# Designing a minibinder for a Synechococcales membrane protein

The target is a putative conserved membrane protein from Synechococcales.

Target sequence: MPPPGVSVPDGDAILKLERRSRSQGSGLTAPQMEGAWLLSRLWSRQQARPLAAAALLRPLAATLELHPGSDGALAVTNSVQLGRLQLRFDGAGELRGRRPLLLFWFERLQLRWGERLLLQKALQRPEPRALPFFALIATGQQGDGAWLVARGRGGGLALWQKAPLSRSSAAAPH

Starting binder sequence: MLTKKEYAKLIKENPDDFSEDAKEAIREFAKTNSLKSAIKAQVYVIVFEQSALGIFAKGEDPNDYAKKLLKDIEPIIN

In silico complex, binder last:
């Protein structure tokens, strides 16, 4: 049997998925969210079509990374990359409630050239009532592809596609 | 990488998506391709992403936040 293809929802499909997630919860768990997610599409609260300006985000490889943190929390990174130059925000998050919401906050800003750290600055954590969040809507995983959709606190809607893991093997014989 | 023409086209077609400061930084990057302007453009672009995703609370100004970040970065790029 041929492997199933990756199915990325359009705006209408996302709205249907969102209505289901509001009434029943999305069922998303931390393991499903783990990995690096490349931003693919972005809608503002006021527009029915994807923001064309988000096309600037694609060549800068705008990325959301989620990894296990201490005590069941998530480590959260938001970054953009241009060649070896990377600007990244690092912090933490937690899943809350039945939807769930991913609450998150950034604690650190870094500017990097490759692996070289050029600047690091501590960031002040927002008050608990002002924490940003994503209302998680849905994920789909078929074969090696995956997508994730969420609505941000301010009403913006984002679609990410999972980045392929690209690592050189360190175990090559001599 | 985006070309000068691609940057200019995106700003021209989407004038309300960015502040005037952000548009100026993106145009300067497209014009010069310098490290300084690339860093400025990256800051405004990531703050745009964060703003569109609702990271900023009511009353917070994403453009002011971006300018404060650039002040912290400026000693490295000057």

All structures and binding effects described here are predicted by computation, and none has been measured.

## Variant 1: Ile26Asp and Ile39Phe

Ile26Asp and Ile39Phe are predicted to diminish binding relative to the starting design, our first baseline. In binder helix 3, Phe39 keeps the contact with target Leu85 and adds Leu111, but binder Gln42 loses its hydrogen bond to the Leu85 backbone. In helix 2, Asp26 gives up a faint contact with target Leu56. Either the bulkier ring or a charge near a hydrophobic surface could be responsible.

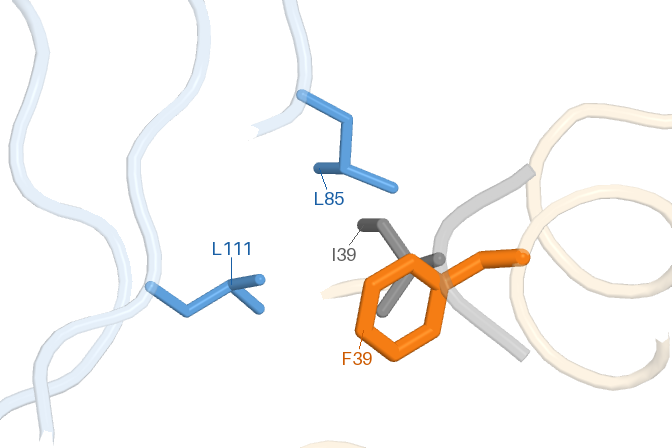
Ile39Phe beside target Leu85 and Leu111, with the old side chain gray, the new one orange and target residues blue. In every panel, a dashed line is a polar contact in that particular model; the text goes by what most predictions agree on, which may be fewer bonds.

## Variant 2: Leu10Glu and Ile76Phe

With Leu10Glu and Ile76Phe, predicted affinity decreases. Binder Leu10, in helix 1, lies against target Ala55 and Leu56, whereas glutamate reaches only Leu56. In helix 4, Phe76 keeps target Leu119 but loses Leu118. Both edits thin the hydrophobic packing, which plausibly explains the result.

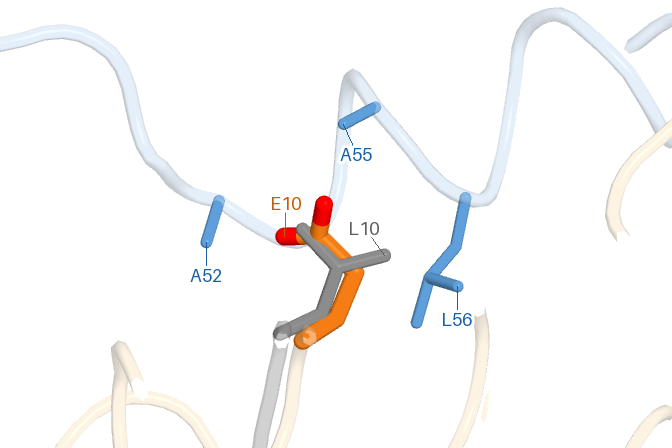
Leu10Glu with target Ala52, Ala55 and Leu56.

## Variant 3: Gly54Thr and Ala57Glu

The variant carrying Gly54Thr and Ala57Glu is expected to be a weaker binder. Both sit in the loop after helix 3. Gly54 hydrogen-bonds through its backbone to target Arg153, while threonine packs against target Gly152 to Gly154 and bonds to the backbone there. Glu57 reaches target Pro126. These gains may be outweighed elsewhere, since binder Tyr7, Leu10 and Asn14 all lose contacts.

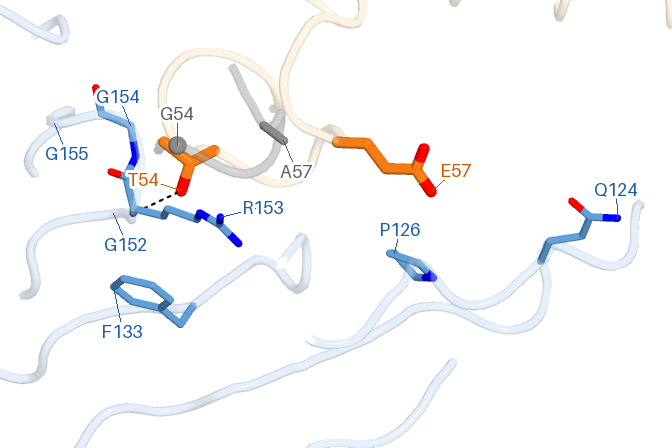
Gly54Thr and Ala57Glu near target Pro126 and Gly152 to Gly155.

## Variant 4: Leu53Gln and Phe56Leu

Together, Leu53Gln and Phe56Leu are predicted to boost binding. At the end of helix 3, Gln53 keeps target Leu42 and exchanges Phe134 for Leu39. Binder residue 56 loses its backbone hydrogen bond to target Arg153 and now grazes Pro132. The binder shifts, gaining hydrogen bonds from its Gln42 and Gly54 to the backbones of target Val80 and Arg153, respectively. The benefit may come from this reseating, and both edits enter the baseline.

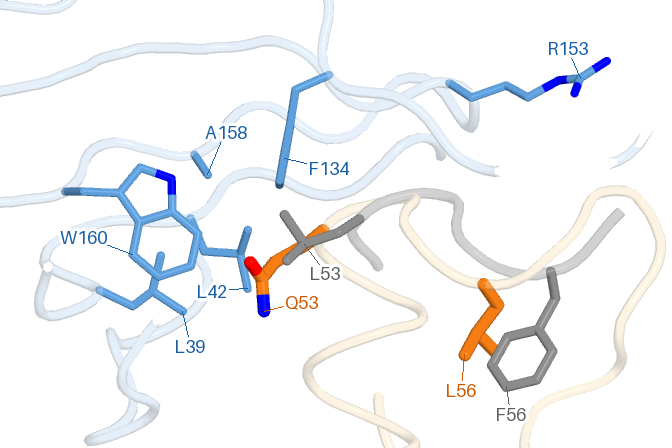
Leu53Gln and Phe56Leu with target Leu39, Leu42, Phe134 and Arg153.

## Variant 5: Ala52Tyr and Lys58Thr

Predicted affinity decreases sharply with Ala52Tyr and Lys58Thr. The binder's small Ala52, in helix 3, fits against target Leu42, but tyrosine only skims Leu42 and Leu51 as the binder moves, suggesting a lack of room. Loop residue 58 also trades its contacts with target Ala130 and Arg153, including a backbone hydrogen bond, for Pro132.

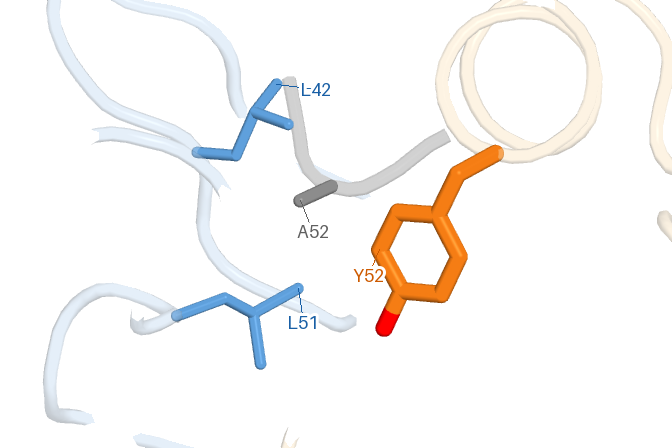
Ala52Tyr near target Leu42 and Leu51, with the old binder laid onto the new pose.

## Variant 6: Leu10Lys and Ala52Lys

Leu10Lys and Ala52Lys are predicted to diminish binding greatly. Lys52 still touches target Leu42, and binder residue 10 moves from target Leu60 to Leu57, so both charged side chains meet leucines, which probably suit them poorly. The binder is displaced, and its Gln42 loses the hydrogen bond to target Val80.

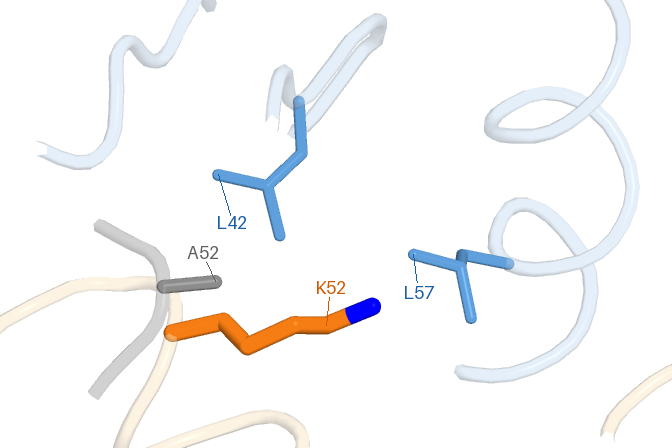
Ala52Lys beside target Leu42 and Leu57.

## Variant 7: Asp17Ile and Lys58Glu

Predicted affinity increases with Asp17Ile and Lys58Glu. Binder loop residue Asp17 hardly reaches target Leu57, whereas isoleucine packs against target Leu56. Glu58 keeps the backbone hydrogen bond to target Ala130 and replaces a like-charge encounter with Arg153 by a salt bridge. Both changes make chemical sense, though their contributions cannot be separated. This variant becomes the baseline.

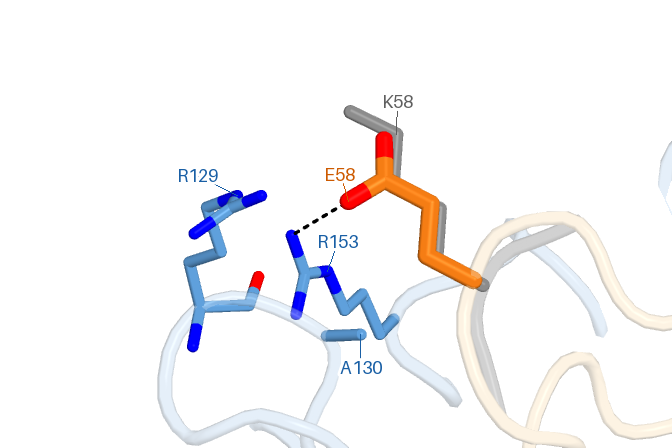
Lys58Glu with target Arg129, Ala130 and Arg153.

## Variant 8: Ala57Trp and Glu58Val

Ala57Trp and Glu58Val are expected to give a much weaker binder. Despite its size, Trp57 contacts only target Pro126, as alanine does. Val58 still rests against target Arg153 but loses both the salt bridge and the backbone hydrogen bond to Ala130. The loop appears to surrender polar interactions for little return.

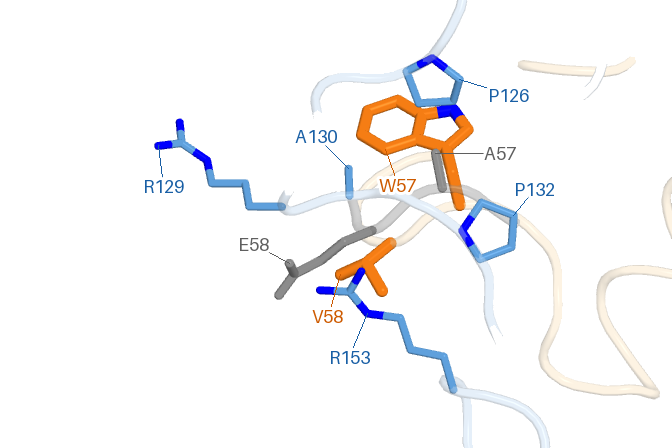
Glu58Val and Ala57Trp near target Pro126, Ala130 and Arg153.

## Variant 9: Ile17Asp and Leu56Phe

Ile17Asp and Leu56Phe restore two starting residues, and predicted affinity decreases steeply. Asp17 leaves target Leu56 for a salt bridge with target Arg49 and a hydrogen bond to the target Ala52 backbone. Binder Phe56 finds no lasting partner. As the binder shifts, helix 3 loses contacts with target Leu85, Leu87 and Leu111, which the new polar bonds apparently cannot repay.

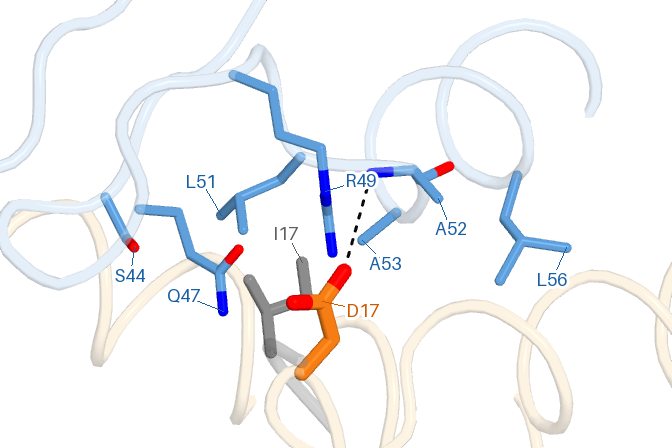
Ile17Asp with target Arg49, Ala52 and Leu56.

## Variant 10: Lys9Glu and Asn14Leu

With Lys9Glu and Asn14Leu, the design is expected to be a stronger binder. Binder position 9, in helix 1, has no stable target contact before or after. Loop residue 14 moves from target Leu56 to Leu57, making a hydrophobic pairing that may help. Farther away, binder Glu49 gains packing against target Leu39 and a hydrogen bond to the Ala62 backbone. Both edits join the baseline.

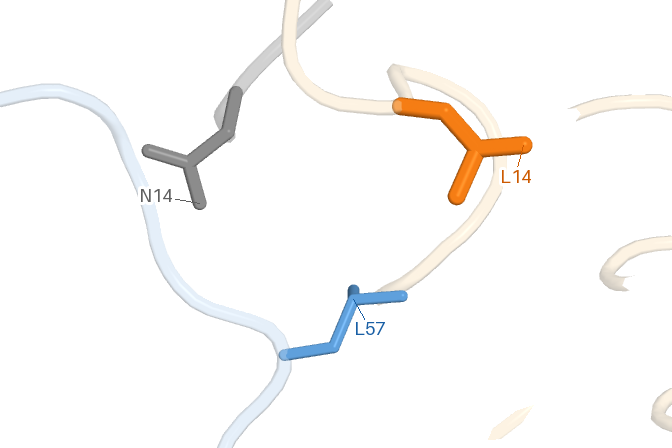
Asn14Leu beside target Leu57, with the old binder laid onto the new pose.

## Variant 11: Gln42Tyr and Glu49Leu

The helix 3 edits Gln42Tyr and Glu49Leu are predicted to diminish binding. Gln42 hydrogen-bonds to the target backbone at Val80 and Leu85, and Glu49 does so at Ala62. In a shifted pose, their replacements offer only packing: Tyr42 against target Leu82, Leu85 and Trp113, and Leu49 against Leu60. Even this hydrophobic surface seems to reward polar partners for its exposed backbone.

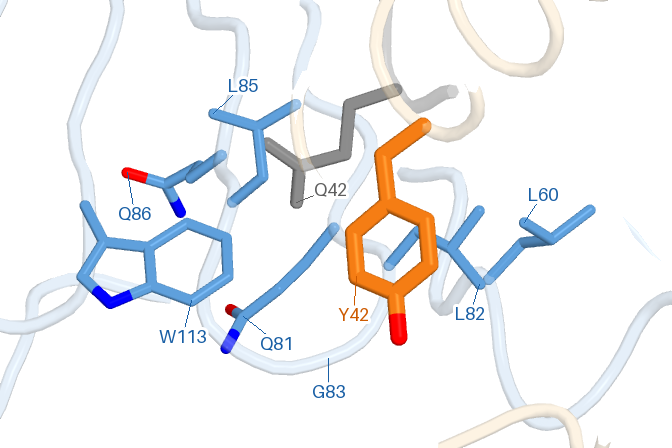
Gln42Tyr with target Leu82, Leu85 and Trp113.

## Variant 12: Gly54Pro and Ala57Phe

Gly54Pro and Ala57Phe are predicted to diminish binding severely. The variant cannot be placed reliably on the target, so its contacts are unknown. In the baseline, binder Ala57 has no persistent contact, while Gly54 forms backbone hydrogen bonds with target Arg153 and Gly154. Proline lacks an amide hydrogen and restricts the backbone, so it could disrupt that pairing.

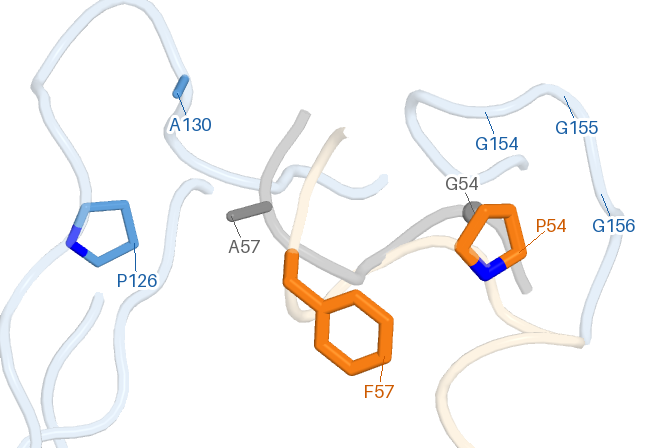
Gly54Pro and Ala57Phe with target Pro126, Ala130 and Gly154 to Gly156.

## Variant 13: Ile46Leu and Ile73Leu

Predicted affinity is essentially unchanged by Ile46Leu and Ile73Leu. In helix 3, Leu46 keeps target Val80 and Phe89 and exchanges Ala62, Asn78 and Ser79 for Leu87. In helix 4, residue 73 moves from target Leu119 to Leu109. Similar hydrophobic side chains seem tolerated, but neither edit is carried forward.

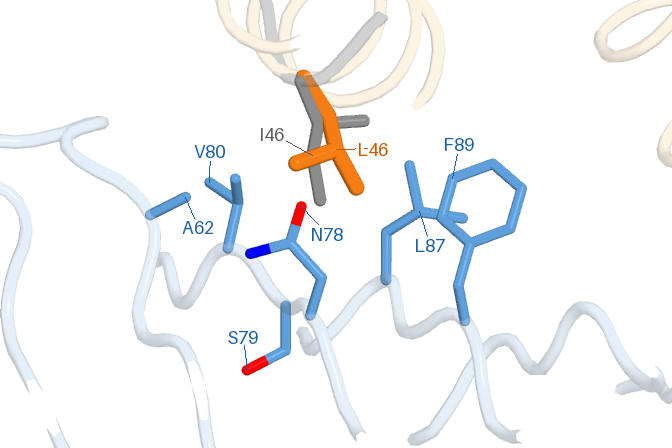
Ile46Leu among target Val80, Leu87 and Phe89.

## Variant 14: Ile46Gln and Glu58Asn

A far weaker binder is expected from Ile46Gln and Glu58Asn. Gln46 gains a hydrogen bond to target Asn78 but places a polar side chain against Val80 and Phe89, probably at a desolvation cost. Asn58 packs against target Ala130, which the baseline's Glu58 now only brushes, as it does Arg153. The binder shifts, and its Leu35, Val43 and Glu49 lose contacts.

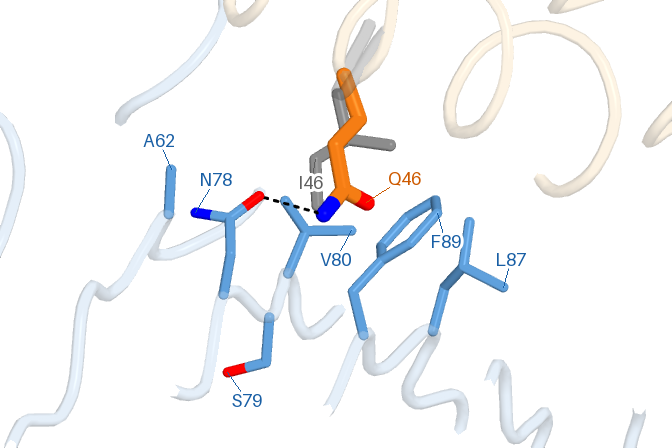
Ile46Gln among target Asn78, Val80 and Phe89.

## Variant 15: Leu14Asn and Tyr65Phe

Leu14Asn and Tyr65Phe are predicted to leave binding about the same. Asn14 lets go of target Leu57, while Phe65 in helix 4 settles against target Phe89 and Leu109, where tyrosine merely grazes Phe89 and Leu123. A loss and a gain may cancel, although the binder also moves. The baseline stays.

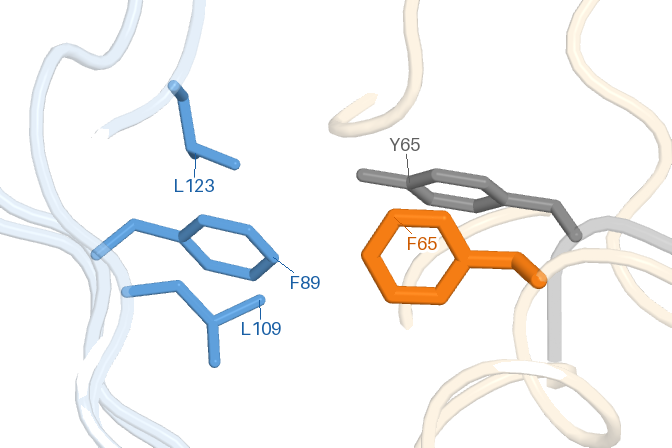
Tyr65Phe with target Phe89, Leu109 and Leu123.

## Variant 16: Val45Leu and Leu56Ile

With Val45Leu and Leu56Ile, predicted affinity decreases markedly. Helix 3 residue 45 switches from target Leu60 to Leu57, and binder Ile56 makes only a glancing contact with target Pro132. Binder Glu49 loses its hydrogen bond to target Ala62, but the contacts do not fully explain so large an effect.

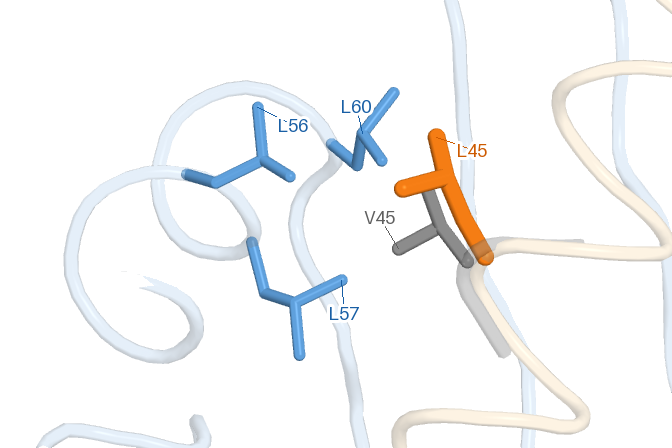
Val45Leu near target Leu56, Leu57 and Leu60.

## Variant 17: Leu14Lys and Leu69Ser

Leu14Lys and Leu69Ser are expected to produce a much weaker binder, and no dependable bound arrangement emerges. In the baseline, Leu14 contacts target Leu57, and Leu69 in helix 4 covers target Phe89 and Leu109. Since a variant with polar Asn14 is tolerated, losing Leu69 is a plausible cause, though the lysine's charge could also matter.

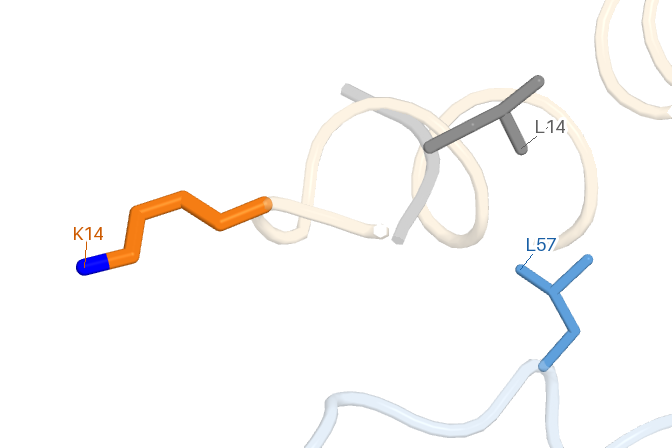
Leu14Lys beside target Leu57, with the variant laid onto the earlier design's pose.

## Variant 18: Glu49Asp and Ile73Val

Glu49Asp and Ile73Val each remove one carbon, and together are predicted to diminish binding substantially. Asp49 touches target Leu57 in place of Leu39 and the Ala62 backbone, and Val73 scarcely reaches target Leu119. Binder Gln53 also loses its contacts with target Phe134 and Gly152. Side-chain reach appears to matter even when chemistry is conserved.

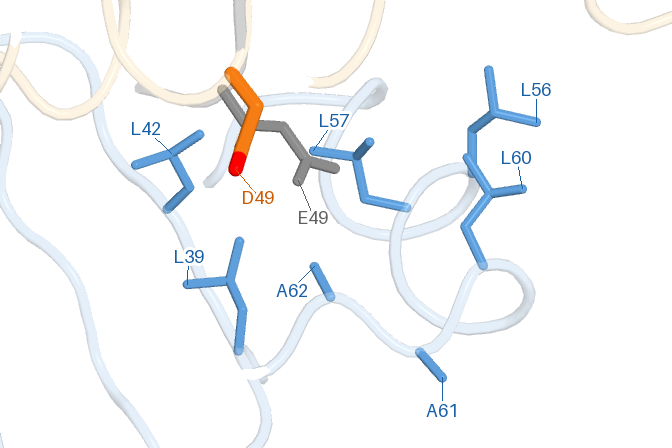
Glu49Asp with target Leu39, Leu57 and Ala62.

## The final design

The best design is variant 10, which is expected to be a much stronger binder than the start. It carries Lys9Glu, Asn14Leu, Asp17Ile, Leu53Gln, Phe56Leu and Lys58Glu.

Final sequence: MLTKKEYAELIKELPDIFSEDAKEAIREFAKTNSLKSAIKAQVYVIVFEQSAQGILAEGEDPNDYAKKLLKDIEPIIN

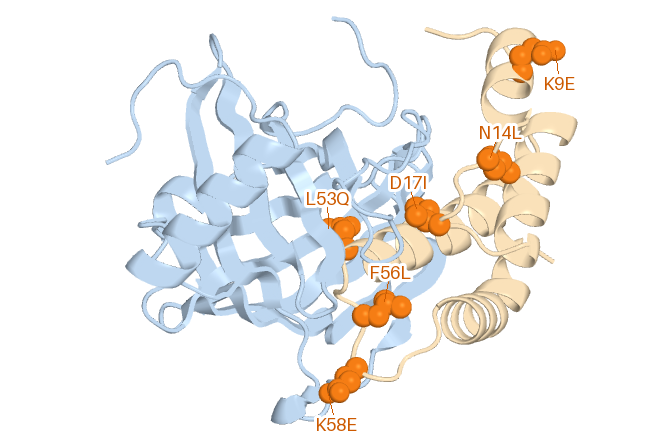
The final complex, with the target pale blue, the binder pale orange and side chains that differ from the start as orange spheres.

## What this target wants from a binder

Because the edits come in pairs, preferences at single positions are inferences. The predictions favor a hydrophobic face on binder helix 3, with Leu35, Ile39, Val43 and Ile46 covering the target strands around Val80, Leu85, Leu87 and Phe89. Leucine also appears acceptable at 46. Binder Leu69 and Ile73 extend this surface, and the favored design has hydrophobic residues at 10, 14 and 17, near the target's leucine-rich loop.

Within that packing, the predictions favor hydrogen bonds to the target backbone from the side chains of binder Gln42 and Glu49 and the backbones of Gln53 and Gly54. They also prefer valine at 45, alanine at 52, leucine at 56 and glutamate at 58, although that glutamate's salt bridge does not persist in the final design.

The predictions argue against bulk or charge at binder position 52, replacing Gly54, polar residues at 46 or 69, shortening Glu49, and exchanging the hydrogen bonds at 42 and 49 for packing alone.